# Nanobody replacements at the helical face of an Hpt domain-containing protein

The starting design is a nanobody modelled against an Hpt domain-containing protein from a Planctomycetales bacterium.

Target sequence: MKPTEDVLDREAALSAALHDPSLLSQLVGLFAGYYPGLLDDIRDAVSAQDSVQVRETVHRLKGAIGTFHSREAFQTARKLEAMAKDGELADAMLTYRQLAEQVLTLAAVLDHLVLELQSETANG

Starting design: QVQLVESGGGLVQAGGSLRLSCAASGFTFRRVLMRWYRQAPGKEREWVAAINEINGRTYYADSVKGRFTISRDNAKNTVYLQMNSLKPEDTAVYYCNVLATSGGGAYADYWGQGTQVTVSA

Here is the predicted structure of the unmutated complex.
Amino acid sequence: MKPTEDVLDREAALSAALHDPSLLSQLVGLFAGYYPGLLDDIRDAVSAQDSVQVRETVHRLKGAIGTFHSREAFQTARKLEAMAKDGELADAMLTYRQLAEQVLTLAAVLDHLVLELQSETANG
Amino acid sequence: QVQLVESGGGLVQAGGSLRLSCAASGFTFRRVLMRWYRQAPGKEREWVAAINEINGRTYYADSVKGRFTISRDNAKNTVYLQMNSLKPEDTAVYYCNVLATSGGGAYADYWGQGTQVTVSA
Repeated sequence: MKPTEDVLDREAALSAALHDPSLLSQLVGLFAGYYPGLLDDIRDAVSAQDSVQVRETVHRLKGAIGTFHSREAFQTARKLEAMAKDGELADAMLTYRQLAEQVLTLAAVLDHLVLELQSETANG
Repeated sequence: QVQLVESGGGLVQAGGSLRLSCAASGFTFRRVLMRWYRQAPGKEREWVAAINEINGRTYYADSVKGRFTISRDNAKNTVYLQMNSLKPEDTAVYYCNVLATSGGGAYADYWGQGTQVTVSA
């Protein structure tokens, strides 16, 4: 149901890291430390119906997601950002829950990609 | 040949506890993420909890955080969902899901059949 291209474009993520497994591992580590706080901030902003805060915090998370060229999570973040920009937050909590699920999925797939690449370089 | 078998559902009074199990077998590829979802009648399926199989990190939906705990028994290839302080709104069919690699960067979702949890007032 969730093809690799929808969660993570492997070649695009490798290109963003200049095909350097060590750099990719560092970027993935930074992402893992960064996204949980952003998700909490977005949830709190949605709960408060604070359109400005939703837009700002989603924008930051969208940038982090964009580093890895994740189409699915990026599109959901764009949707939530647009809802906040328009002041139309009626379904924002549903969209937030979708985003959170997609981000944790992305994080797990990235962890696997790093592990896979480390295995490949260990052959050398 | 991949099988996910949920168990442990049932009827419980509000404030009570249940422990769901998801026994996994038949995987020839690396499991990446194990998740619990739930679906109440007339509602969309929602994720509840997840465990990252690469690093062991756990994640929870806000509606269950502090009440539910996901854990894994590596010896039994089984993931658990301990559900405490249950509320009527937790009533749903609970599904186990595994995201696994097929090698070469491809991933597939596998789903269990579900187990009913009913929480009475």

Numbering is sequential along each chain and follows no antibody scheme. All structures and binding outcomes are computed predictions, and none has been measured.

The binder lies mainly along the target helix running from R97 to L115. CDR1 and framework residues Y37 and W47 cover the stretch around target E101, L104 and A108. CDR2 reaches target Y35 and D111, while CDR3 meets target T4, V109 and H112. Each round is compared with the parent, the best design up to that point.

## Round 1: G105P/Y107H

In CDR3, G105 and Y107 both hydrogen-bond through their backbones to target T4. Y107 also rests against target T4, V109 and H112 and hydrogen-bonds to H112. The predicted outcome of replacing both is a large decline in binding.

No reliable pose emerges. Proline restricts the backbone and histidine offers a smaller ring, so either could be responsible.

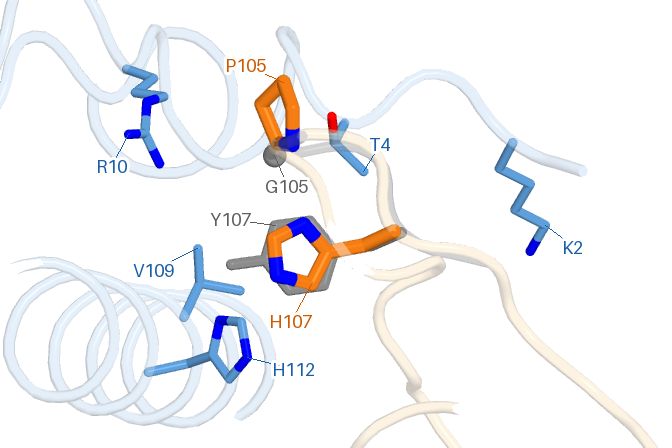
G105P/Y107H near target T4, V109 and H112, with old side chains in gray, new ones in orange and target residues in blue. Throughout, dashed lines are the polar contacts of just the one model drawn; only those that persist from model to model count as bonds in the text.

## Round 2: Y107W

Binder Y107, lying against target T4, V109 and H112, becomes tryptophan. In silico, this looks like a major downgrade.

The complex cannot be modelled with confidence. The larger ring may fit poorly, and it lacks the tyrosine hydroxyl.

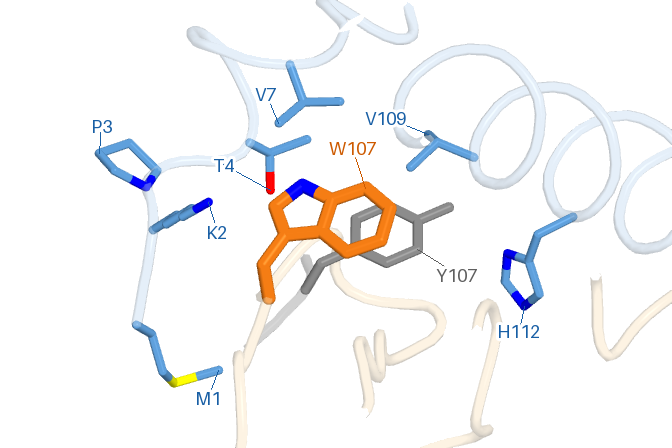
Y107W beside target T4, V109 and H112.

## Round 3: L33F

CDR1 residue L33 contacts target L104, T105 and A108. With phenylalanine here, the binder is predicted to bind about as before, and the parent stays.

F33 touches the same residues, and binder R35 gains a salt bridge to target E101. The extra bulk appears tolerated but unrewarded.

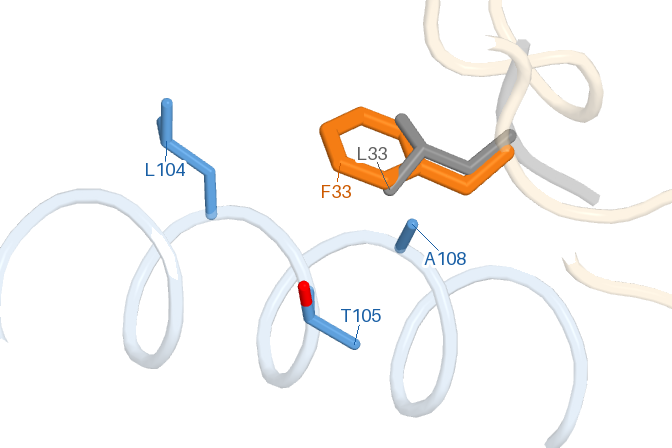
L33F beside target L104, T105 and A108.

## Round 4: R35W/Y59F

Binder R35 hydrogen-bonds to target T105 but sits near the like charge of target K2. Binder Y59 lies against target Y35 and L104 and hydrogen-bonds to that tyrosine. With both replaced, the target is expected to be held more tightly, and this design becomes the parent.

W35 rests on target E101 and L104, while F59 keeps the nonpolar contacts without the hydrogen bond. Binder W47 loses touch with target L104, and the packing of binder Y107 against target T4 lapses. Added hydrophobic cover and relief of charge repulsion are plausible causes, though this round cannot separate the replacements.

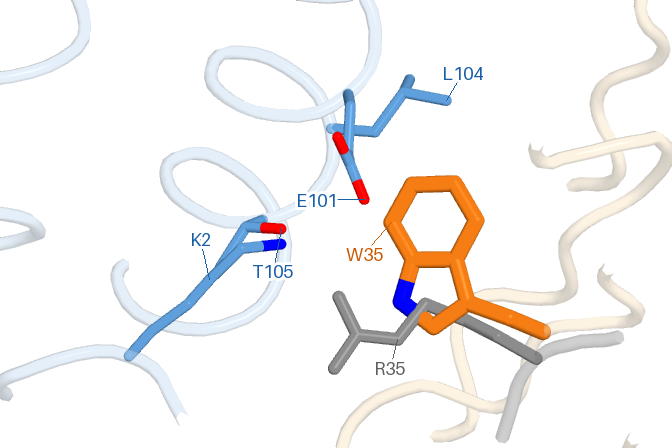
R35W near target K2, E101, L104 and T105.

## Round 5: W35R

Binder W35, which covers target E101 and L104, reverts to arginine while F59 remains. The model expects binding to fall sharply.

R35 forms a salt bridge with target E101 and a hydrogen bond to T105, and binder W47 regains target L104. These evidently fail to compensate. The reversion isolates the value of tryptophan, suggesting that a broad ring suits this site better than a charge that is costly to desolvate.

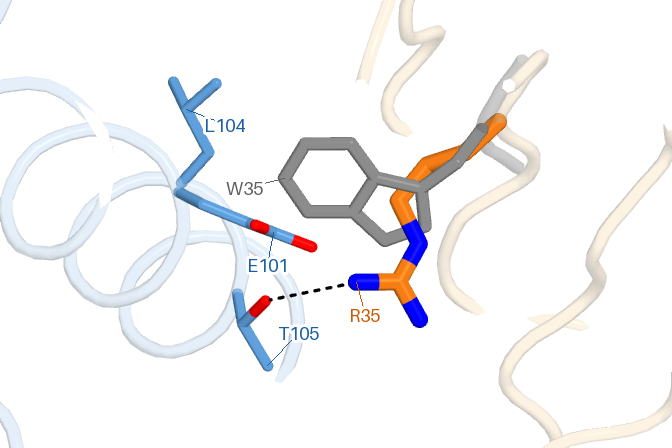
W35R beside target E101, L104 and T105.

## Round 6: L33N

In the parent, binder L33 touches target T105 and A108. Changing it to asparagine brings a predicted decline in binding.

N33 retains only target A108, although binder Y107 again leans on target T4. A polar amide is probably a poor substitute for leucine against these methyl groups.

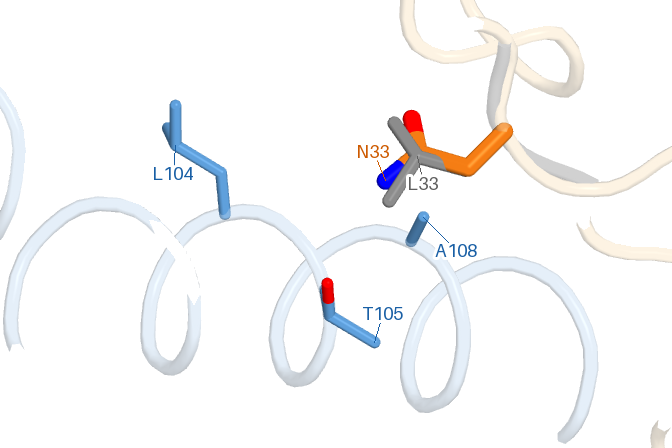
L33N beside target L104, T105 and A108.

## Round 7: L33Y

The same leucine, against target T105 and A108, becomes tyrosine. Computationally, this is a large downgrade.

Y33 contacts target L104 and A108. Binder I54 loses target L115, while binder Y107 regains its packing on target T4. Since phenylalanine was tolerated, ring size alone is an unlikely cause. The hydroxyl may be unwelcome, or W35, absent in round 3, may leave less room.

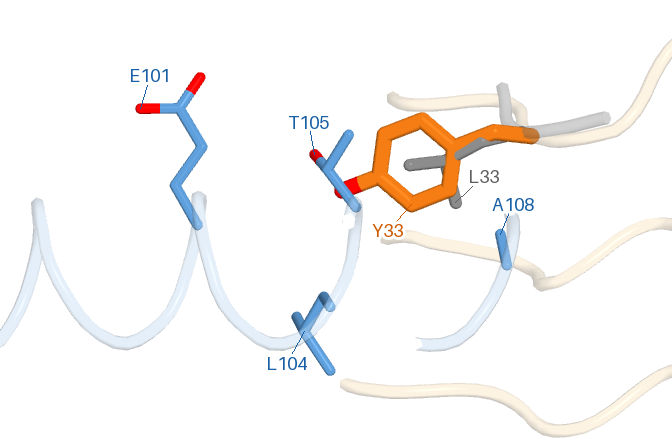
L33Y near target E101, L104, T105 and A108.

## Round 8: V32I

CDR1 residue V32 sits against target A108 and H112. With isoleucine, the binder is predicted to bind more readily, and this design becomes the parent.

I32 contacts target V109 and H112. Packing also returns between binder W47 and target L104, and between binder Y107 and target T4. The additional carbon probably fills the space beside target V109 more snugly.

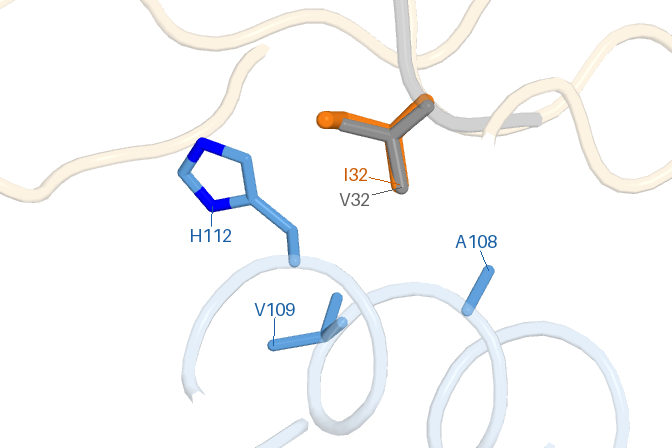
V32I beside target A108, V109 and H112.

## Round 9: N52F

CDR2 residue N52 touches target A108 and hydrogen-bonds to D111. Should phenylalanine be adopted, the target is expected to be held about equally tightly, so the parent is retained.

F52 spreads over target L104, A107 and A108. Binder F59 picks up target P36, while binder W47 loses target L104. New nonpolar contact seems to offset the lost hydrogen bond.

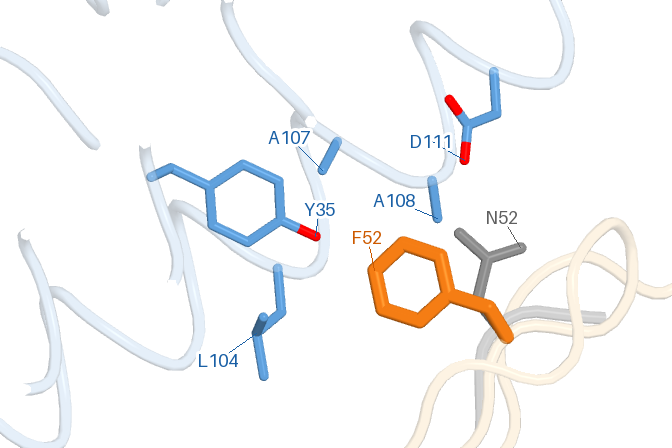
N52F near target L104, A107, A108 and D111.

## Round 10: L33G/N55P

Binder L33 contacts target T105 and A108, and binder N55 hydrogen-bonds to target D111. For this pair of replacements, the model expects binding to drop steeply.

The binder has no dependable placement. Glycine removes a hydrophobic side chain, while proline removes the amide and may distort CDR2. Their effects cannot be separated.

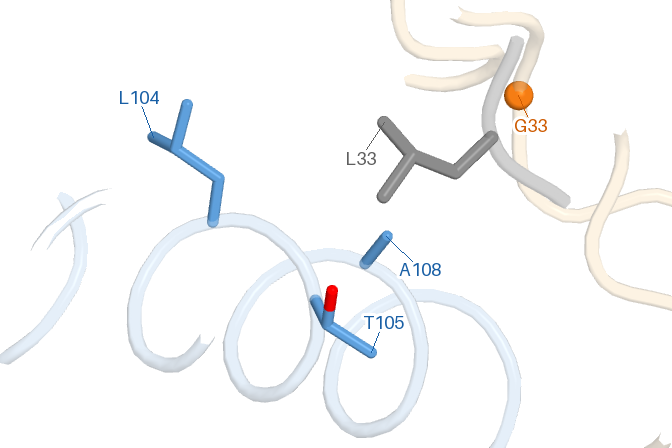
L33G, laid onto the parent's pose, near target L104, T105 and A108.

## Round 11: Y107R

Binder Y107, which hydrogen-bonds to target T4 and H112 and also touches V109, is changed to arginine. The predicted result is a large decline in binding.

R107 lies against target K2 and T4, losing V109, H112 and the hydrogen bonds. A flexible, charged chain apparently cannot stand in for the ring.

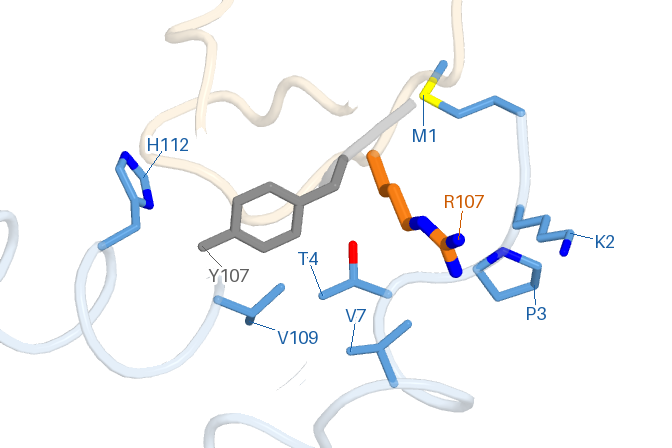
Y107R near target K2, T4, V109 and H112.

## Round 12: L33N/R57N

Binder L33 rests on target T105 and A108, and binder R57 hydrogen-bonds to the backbone of target A32. In silico, making both asparagine looks like a severe downgrade.

The pose shifts. N33 only grazes target L104, T105 and A108, and N57 makes no consistent contact. L33N was already unfavorable in an earlier parent, and losing arginine's reach may add to the cost.

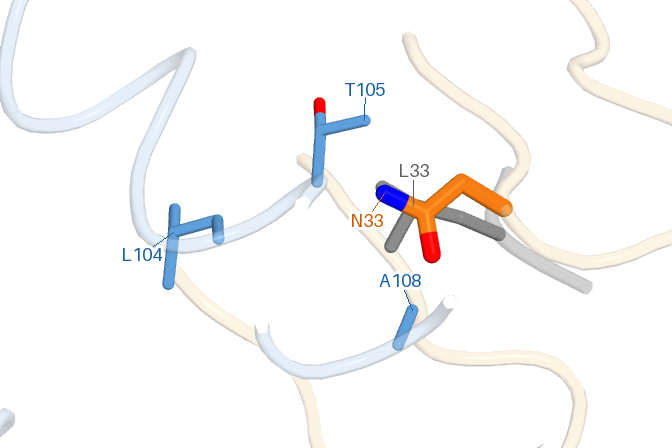
L33N beside target L104, T105 and A108.

## Round 13: F59P

Binder F59 lies against target Y35 and L104. With proline in its place, the binder is predicted to bind far less readily.

No trustworthy pose results. Proline removes the aromatic surface and probably disrupts the strand leaving CDR2.

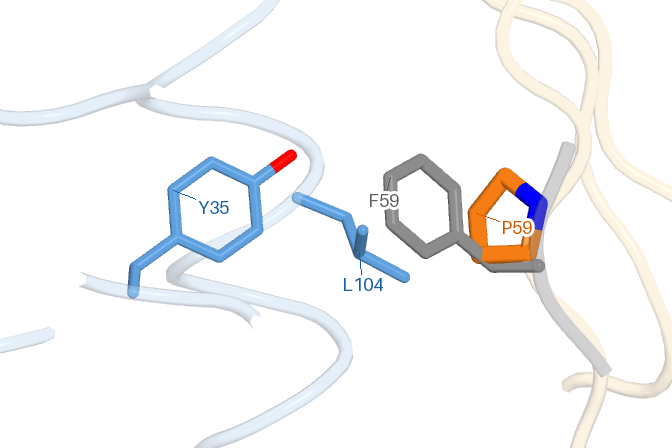
F59P beside target Y35 and L104.

## Round 14: Y107F

Binder Y107, which meets target T4, V109 and H112, loses only its hydroxyl. The target is expected to be held more weakly.

F107 keeps target V109 and H112 but loses T4 and the hydrogen bond to H112. The penalty is smaller than for tryptophan or arginine, suggesting that both ring shape and hydroxyl contribute.

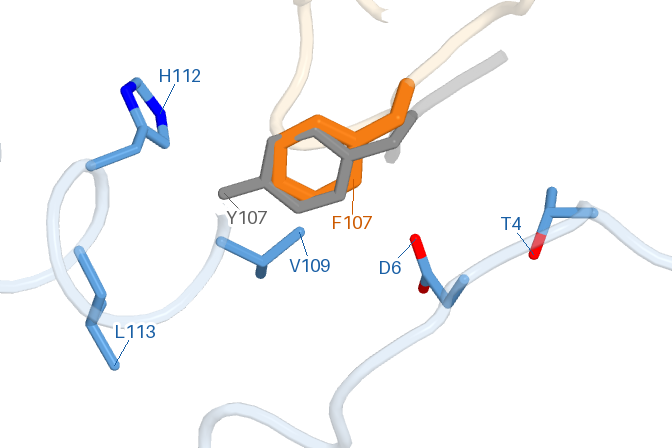
Y107F near target T4, V109 and H112.

## Round 15: I32Q

Binder I32, against target V109 and H112, becomes glutamine. The model expects a steep fall in binding.

The binder's position becomes uncertain. Given that valine is workable and isoleucine is favored, the site probably needs a branched, nonpolar side chain.

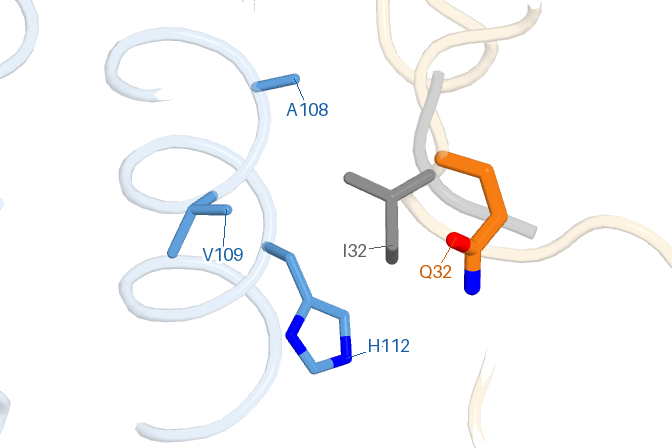
I32Q, laid onto the parent's pose, near target A108, V109 and H112.

## The final design

The best design comes from round 8 and carries V32I/R35W/Y59F.

Final sequence: QVQLVESGGGLVQAGGSLRLSCAASGFTFRRILMWWYRQAPGKEREWVAAINEINGRTFYADSVKGRFTISRDNAKNTVYLQMNSLKPEDTAVYYCNVLATSGGGAYADYWGQGTQVTVSA

Its interface is modelled with confidence, and its predicted binding is far better than that of the starting design.

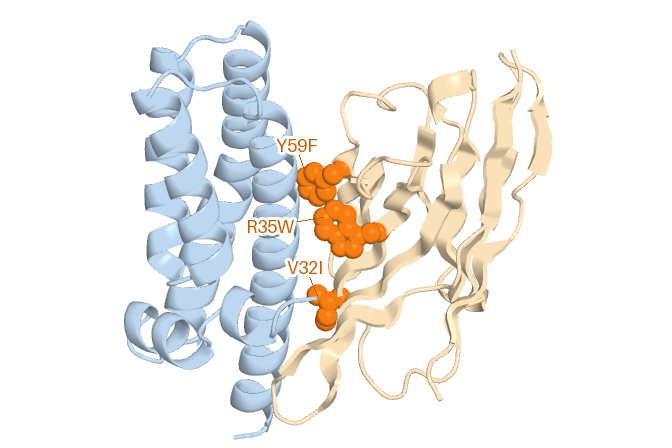
The final complex, with the target in pale blue, the binder in pale orange and side chains that differ from the start as orange spheres.

## What this target wants from a binder

The predictions favor close-fitting hydrophobic cover along the target helix from E101 to H112. On the binder, this means tryptophan at 35 over target E101 and L104, isoleucine at 32 against target V109 and H112, and leucine at 33 over target T105 and A108. Tyrosine is preferred at binder position 107, where it links target T4 and H112.

Binder position 52 accepts asparagine or phenylalanine. Position 59 carries an aromatic ring against target Y35 and L104, with no evidence that phenylalanine improves on tyrosine. Polar contacts from binder Y37, N55, R57 and D62 to target E101, D111, A32 and R43, respectively, persist in the final model, but none is tested alone.

The predictions disfavor polar side chains at binder positions 32 and 33, arginine at 35, proline at 59 and every tested replacement of Y107. Extra bulk or a new salt bridge does not by itself improve predicted binding.